A nanobody against a NUDIX hydrolase, substitution by substitution

The target is a NUDIX family hydrolase from Mollicutes, or possibly one domain of it. The site on it combines strand residues with neighbouring helices and loops, and the binder is a 112-residue nanobody.

Target sequence: MKIKQVVGIAFIENNKLLIVQSRNSSKTNSYTFIGGGVEEGETLVEAAKREVSEEIHSGFTIKDEELELVFEKTEQAASDPNLTISMHVFLAHKKINVPLIPNNEILIYHWYSMDEDYNVSNSIRDFLEYAKENNIIANDLKR

Starting nanobody: EVQLVESGGGLVQAGGSLRLSCVASGIIVEDSYLAWYRQPPGNERDWVATIGKNHISYADSVKGRFTVSRDNAKNTLYLQMNSLEPEDTATYYCWDFVNEIWGQGTLVTVSS

Computed backbone of the complex, before any changes:
């Protein structure tokens, strides 16, 4: 059993989650977190910081103290029963204050509401269910 | 409407303790995802601690020294700060993630 460590960074603004479509995920019209695999020798936080700077571009960076590990889930990969994905989701405590400009790596940036019909990854669905249950993102319910 | 009001700041010597309060109205603290931030003089706001229904997190710089808690009957969030250092000097804010509301802040000054 091989385990792949993956980080996702949740930027939430106006009760919407930032989702992205990379060149690879565009092949299936799917959307994921800002994030990616943890490289050998990196901590989860180091991987998160690297992925943010790589995927937002525009000089945007994020510090350790701006990342809060809030959600983790382990699943077997659908395409490989011998591969386990360990997803680690950090809530970002920094607003994106730069333009989100499509580029060679990220083709689409979208502020996603759960009522929209987008092909989001299972990890996004699971995270948003958790976030709704824990009031990290608003429910549609009146209070 | 949602309001958050911080209090309990003041001047304290290094090694001392303070407890900050954040009284909420318009939300139910027990059900909310709330955070403490701090803004050192001349710097950006930094995340300090978060408390949700079944979740508590701390920034590494305060772990073991600060404790976040709540009193649901008083609809109040607390930050207990122990072993204070001059680097903890800042204006402390509470934050409600869903409504994106800040309080006005309370100043903590730690003297050496």
């Amino acid at each position: 059993m091989k385990i792949k460590q993956v980080v996702g960074i949740a930027f939430i603004e106006n009760n919407k989650l930032l989702i992205v479509q990379s060149r690879n995920s565009s092949k299936t019209n799917s959307y994921t977190f800002i994030g990616g695999g943890v490289e050998e020798g990196e901590t989860l936080v180091e991987a998160a910081k690297r992925e943010v700077s790589e995927e937002i571009h525009s000089g945007f960076t994020i510090k350790d103290e701006e990342l809060e590990l809030v959600f983790e889930k382990t699943e077997q990969a659908a395409s490989d029963p011998n591969l386990t994905i360990s997803m680690h989701v950090f809530l970002a405590h920094k607003k994106i204050n730069v333009p989100l400009i499509p580029n060679n790596e990220i083709l689409i940036y979208h502020w996603y509401s759960m009522d929209e019909d987008y092909n989001v990854s299972n990890s996004i669905r699971d995270f948003l269910e958790y976030a709704k249950e824990n009031n990290i993102i608003a429910n549609d319910l009146k209070r | 409407e949602v309001q958050l009001v911080e209090s309990g700041g003041g001047l304290v010597q290094a090694g001392g303790s303070l407890r900050l309060s954040c009284v909420a109205s318009g939300i139910i603290v027990e059900d909310s995802y709330l955070a403490w931030y701090r803004q050192p003089p001349g710097n950006e706001r930094d995340w300090v601690a978060t408390i949700g229904k079944n979740h508590i997190s701390y920034a590494d710089s305060v772990k073991g020294r600060f404790t976040v808690s709540r009193d649901n009957a008083k609809n109040t969030l607390y930050l207990q700060m122990n072993s204070l250092e001059p680097e903890d000097t800042a204006t402390y804010y509470c934050w409600d993630f869903v409504n994106e509301i800040w309080g006005q802040g309370t100043l903590v000054t730690v003297s050496s």

Residues are numbered sequentially along each chain, not by an antibody scheme. Every structure and every effect on binding described here is computed by a predictive model, not measured.

At the start, nanobody Y33 in CDR1 and T50, H55 and S57 in CDR2 hydrogen-bond to target E68, on a strand. Framework residues Y37 and W47 lie against target H93. In CDR3, F97 rests on target L91 and I136, while V98 meets the target loop at N135, I137 and A138. Each variant is made from the template, meaning the best design so far.

1. The change is D31S in CDR1 with V98T in CDR3, and the predicted hold on the target is looser. S31 keeps the hydrogen bond from its backbone to target N135. T98 gains a bond to the backbone of target N135 but loses valine's packing against N135 and I137. Nonpolar contact may be worth more here than the new bond, though the two substitutions cannot be judged separately. Neither is kept.

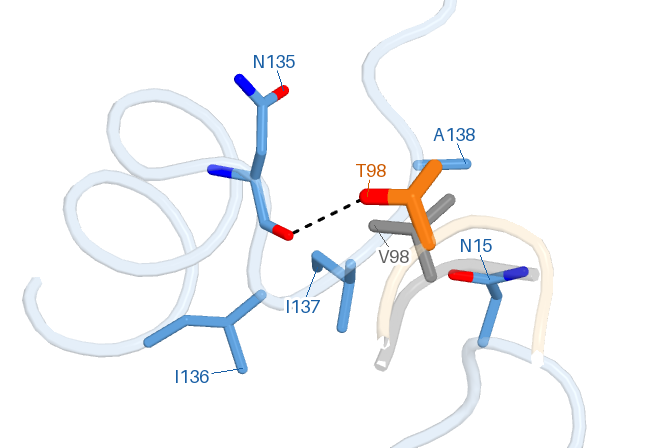
V98T beside target N15 and N135 to A138, with the old side chain gray, the new one orange and target residues blue. These views use one predicted model apiece and draw its polar contacts as dashes; the text follows the consensus of the predictions, so the two can differ.

2. Once D31S and Y33I are introduced in CDR1, the predicted interaction weakens sharply. In the template, D31 bonds through its backbone to target N135, and Y33 bonds to target E68 while touching I136. Isoleucine has neither tyrosine's ring nor its hydroxyl, which may matter, but the model cannot place this variant reliably. The template stands.

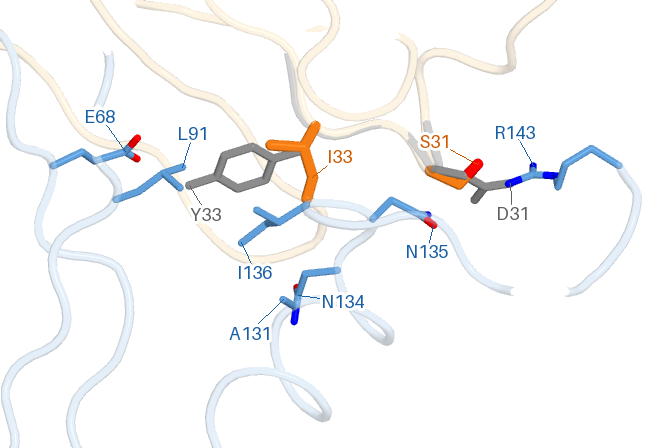
Y33I and D31S overlaid on the template's pose, near target E68, N135 and I136.

3. Y33R with V98T is a large predicted loss for binding. No dependable binding arrangement emerges, so only the old contacts can guide us. Arginine would bring a charge beside nonpolar target I136, and threonine a hydroxyl where valine meets target I137. Either could contribute, and both are dropped.

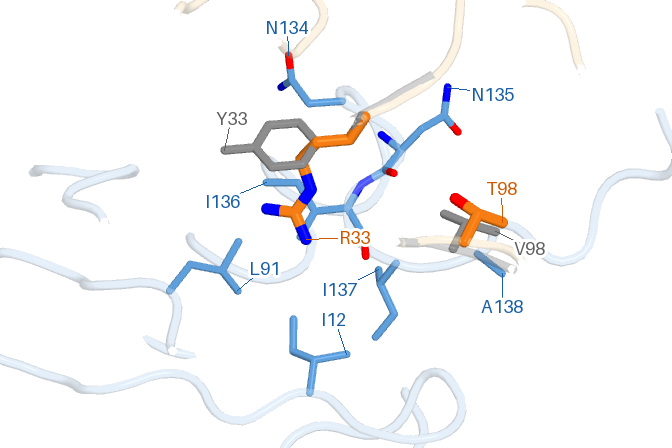
Y33R and V98T overlaid on the template's pose, near target L91 and N134 to A138.

4. Under N54I, in CDR2, the predicted affinity moves steeply downward. N54 only grazes target N134, yet with isoleucine there the model finds no convincing complex. So slight a contact does not explain the result. Perhaps the loop needs a backbone shape that asparagine adopts more easily than a branched residue does. N54 stays.

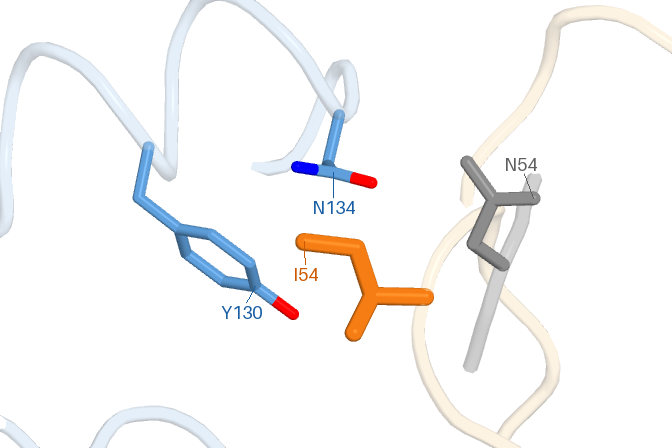
N54I overlaid on the template's pose, with target Y130 and N134.

5. Given S32H in CDR1 and F97L in CDR3, the model expects greatly diminished binding. In the template, S32 has no lasting target contact, whereas F97 sits against target L91 and I136. The variant's placement is uncertain. Leucine may cover that hydrophobic patch less well than a ring, or histidine may disturb CDR1. Neither is carried forward.

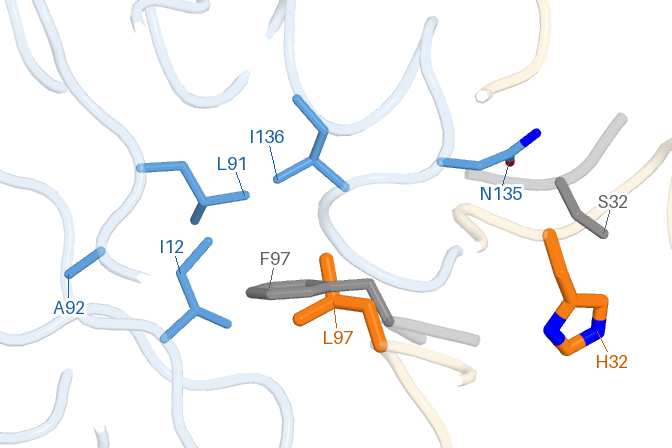
F97L and S32H, with target L91, N135 and I136.

6. Due to V98F, the predicted interaction is severely undermined. Phenylalanine still touches target N135, I137 and A138, but the hydrogen bond from the nanobody backbone to target N15 disappears. A plausible reading is that the ring is too bulky to let CDR3 settle against this loop. The template keeps valine.

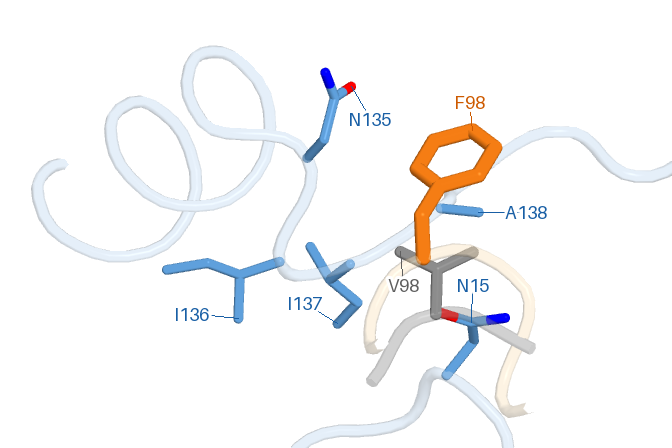
V98F beside target N15, N135, I137 and A138.

7. The change is K53N with N54P, both in CDR2, and the modelled hold is much looser. Both original residues merely brush target N134, and the variant has no trustworthy placement, so contacts offer little explanation. Proline restricts the backbone and could reshape the loop, but K53N may share the responsibility. The pair is discarded.

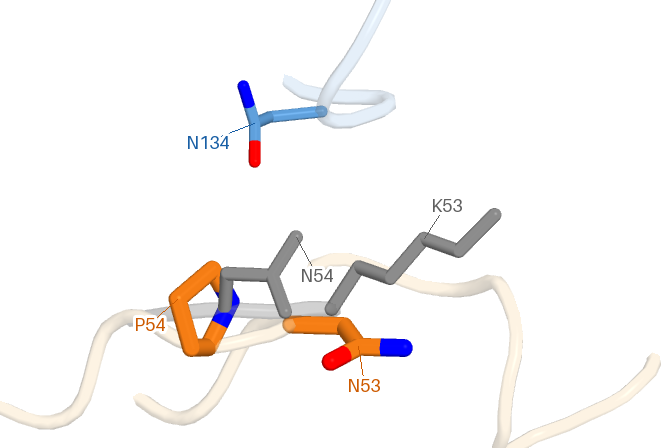
K53N and N54P, with target N134.

8. Once N54Q and F97L are introduced, the computed interaction weakens. The nanobody also docks differently: Q54 bonds to target N29 and lies against Y118, while L97 meets target P102, N103 and L107 instead of L91 and I136. These contacts belong to another surface, so they say little about fit at the original site. The starting design remains the template.

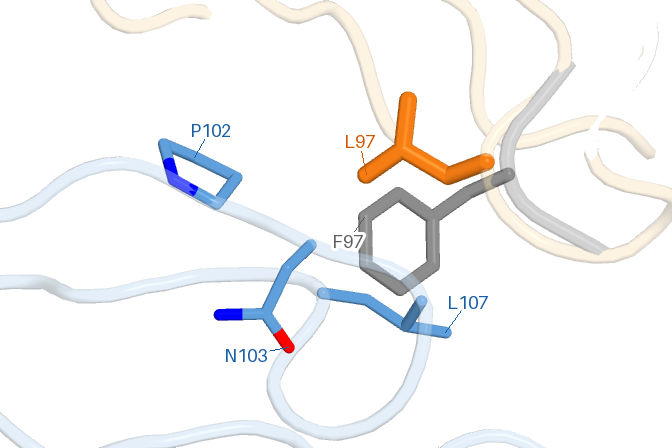
F97L with the template overlaid on the variant's pose, near target P102, N103 and L107.

9. S32P in CDR1 with S57G in CDR2 is a predicted gain for binding. G57 gives up serine's hydrogen bond and packing with target E68, and P32 only skims target N135. However, nanobody V29 and Y33 now rest against that same asparagine. Proline may hold CDR1 in a useful shape, although this variant does not isolate its effect. Both substitutions enter the template.

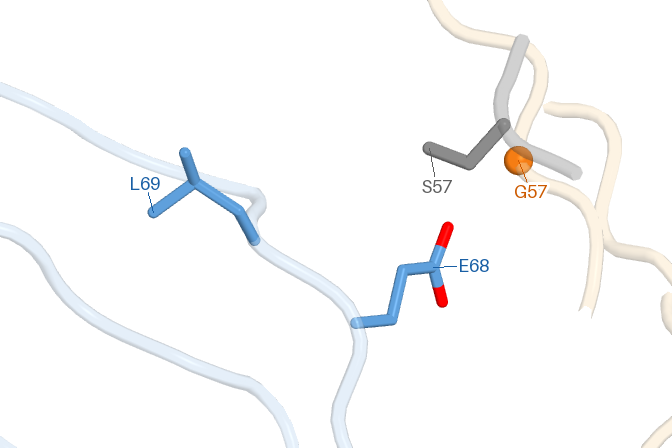
S57G beside target E68 and L69.

10. Under V98L and E100Q, both in CDR3, the predicted affinity moves upward. L98 stays against target N135 and A138, loses I137, and forms a backbone-to-backbone hydrogen bond with N135. Q100 keeps the bond to the backbone of target N14, but not the packing there or the bond to N15. Elsewhere, nanobody Y33 shifts from target N135 to N134, and framework D60 and S61 engage target E65. The gain may therefore reflect a small resettling of the whole interface. Both substitutions are kept.

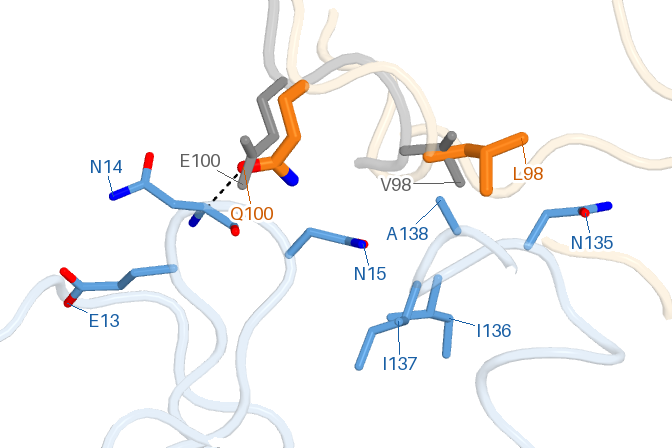
V98L and E100Q, with target N14, N15, N135 and A138.

11. Given F97V and Q100N in CDR3, the model expects binding to be much diminished. It no longer settles on a reliable complex. Both side chains are shorter, so valine may fail to reach target L91 and I136, and asparagine the backbone of target N14. Each variant lacking F97 has fared worse, though always alongside a second substitution. The template is unchanged.

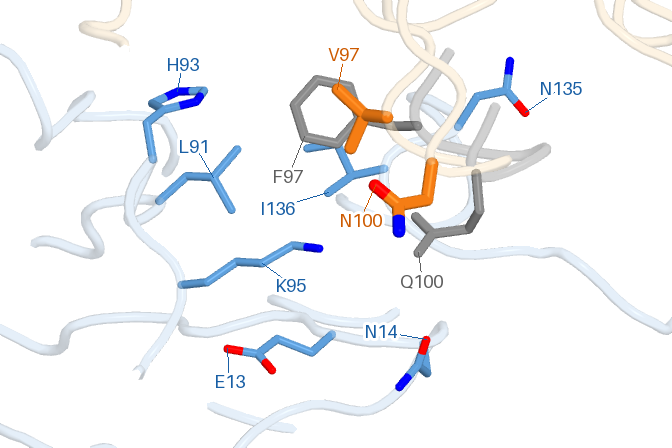
F97V and Q100N, with target N14, L91 and I136.

12. Due to Y33W, in CDR1, the predicted interaction is reinforced. In the current template, Y33 lies against target N134 and I136 and no longer bonds to E68. Tryptophan keeps both packing contacts and adds target V70 and Y130. Its larger ring system probably covers this mostly nonpolar surface between strand and helix more completely. With the results for isoleucine and arginine, this suggests a preference for a broad aromatic face. W33 joins the template.

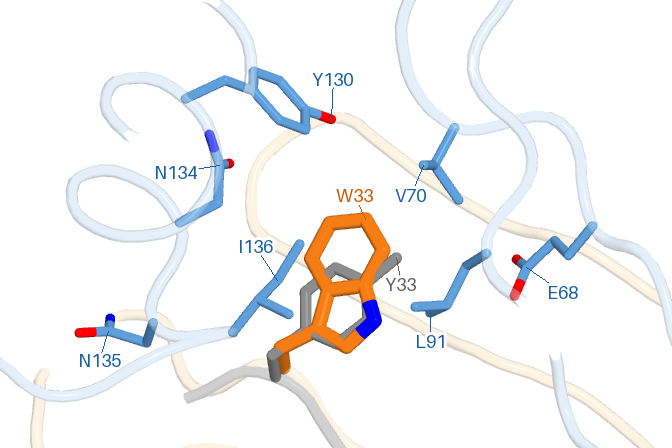
Y33W among target V70, Y130, N134 and I136.

13. The change is K53Y in CDR2, and the expected hold is far looser. Tyrosine, like lysine, hardly reaches target N134, so the local contact does not explain it. Farther off, nanobody W47 gains contact with target E65, and F97 with target H93. Meanwhile, nanobody D31 loses its bond to target N135, and D60 and S61 let go of target E65. The ring may shift how the nanobody sits. K53 is retained.

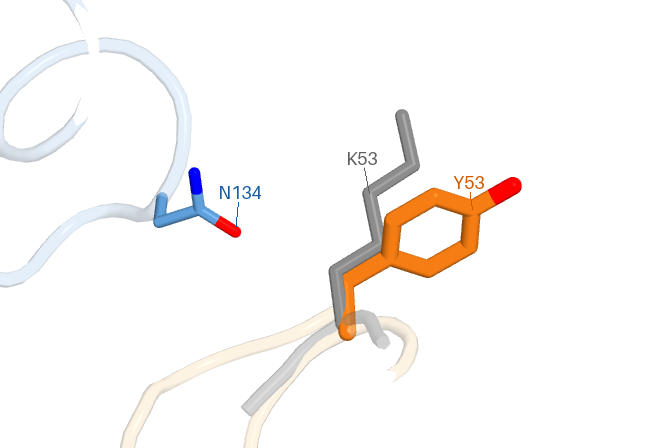
K53Y beside target N134.

14. Once D31T and P32S are introduced in CDR1, the predicted interaction persists about as before. T31 keeps the bond to target N135, which comes from the backbone and so need not depend on aspartate. S32 makes no lasting contact. Nanobody V29 loses its packing on target N135, and L98 trades its backbone bond there for contact with target I137. Proline thus seems dispensable in this setting, but with no gain the template keeps D31 and P32.

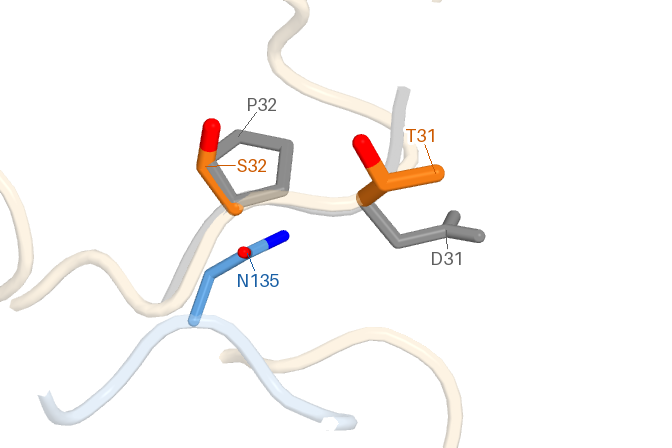
D31T and P32S, with target N135.

15. K53E in CDR2 with L98N in CDR3 is a large loss for predicted binding. E53 remains at the fringe of target N134. N98 still touches target N135 and A138 but lacks the backbone bond to N135. Nanobody D60 also leaves target E65, while Q100 gains a bond to the backbone of target N15. The charge reversal, the polar replacement for leucine, or both could be responsible. Neither is adopted.

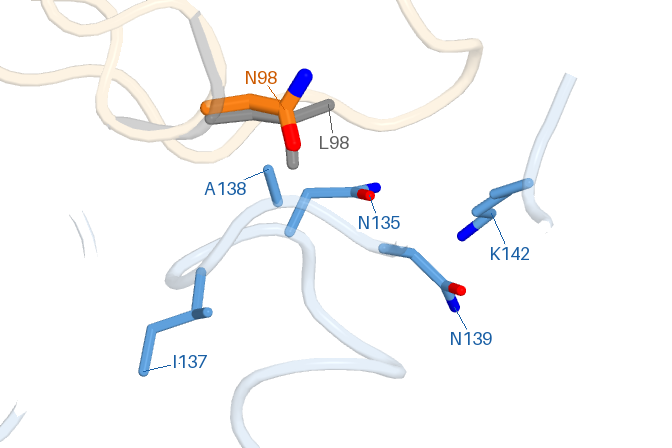
L98N beside target N135, I137 and A138.

16. Under N99Y, in CDR3, the predicted affinity does not move appreciably. Neither side chain makes a sustained contact with the target, which probably explains why the extra bulk is tolerated. Neighbouring Q100 gains a bond to the backbone of target N15 without evident benefit. The template keeps N99.

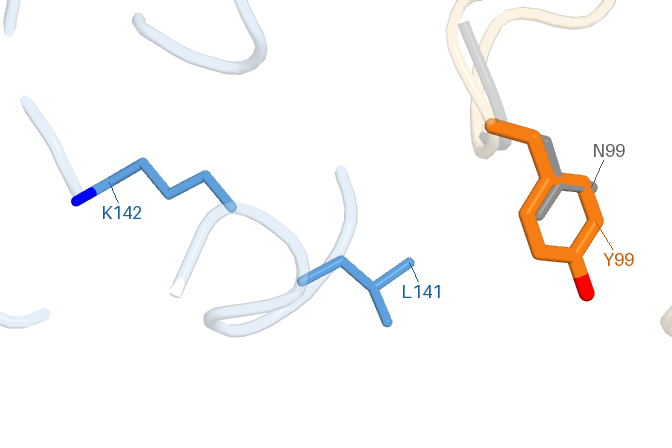
N99Y, with target L141 and K142.

The best design overall is variant 12, which carries S32P, Y33W, S57G, V98L and E100Q. Its predicted binding is far better than that of the starting nanobody, and its interface is modelled with confidence.

Final nanobody: EVQLVESGGGLVQAGGSLRLSCVASGIIVEDPWLAWYRQPPGNERDWVATIGKNHIGYADSVKGRFTVSRDNAKNTLYLQMNSLEPEDTATYYCWDFLNQIWGQGTLVTVSS

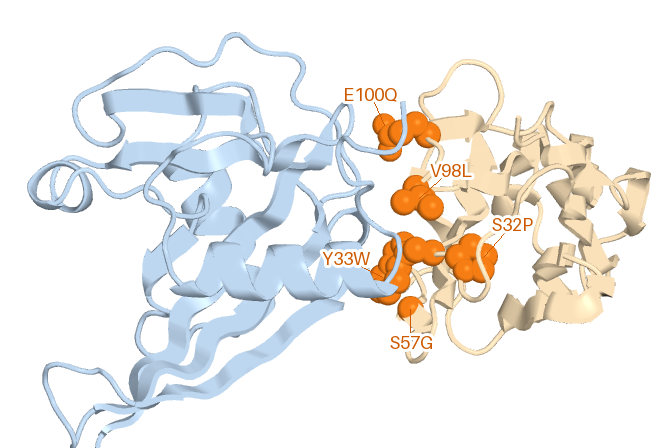
The whole final complex, with the target pale blue, the nanobody pale orange and side chains that differ from the start as orange spheres.

Against this target, the predictions favor aromatic cover for the nonpolar part of the site. Nanobody W33 spans target V70, Y130, N134 and I136, and is the only gain traced to a single substitution. Nanobody F97 adjoins it on target L91 and I136. At nanobody position 98, they favor a medium-sized aliphatic side chain such as leucine, with the backbone able to bond to the target loop around N135.

Around these sit contacts whose residues were never varied: nanobody T50 and H55 hydrogen-bond to target E68, nanobody Y37 and W47 lie against target H93, and nanobody A59 to S61 meet target E65. Nanobody positions 31 and 99 appear more permissive, position 32 accepts proline or serine, and position 57 can do without its bond to target E68.

The predictions argue against phenylalanine at nanobody position 98 and against replacing K53 or N54, even though those two scarcely contact the target. Less certainly, because the evidence comes from paired substitutions, they also disfavor polar residues at 98 and the loss of an aromatic ring at 33 or 97.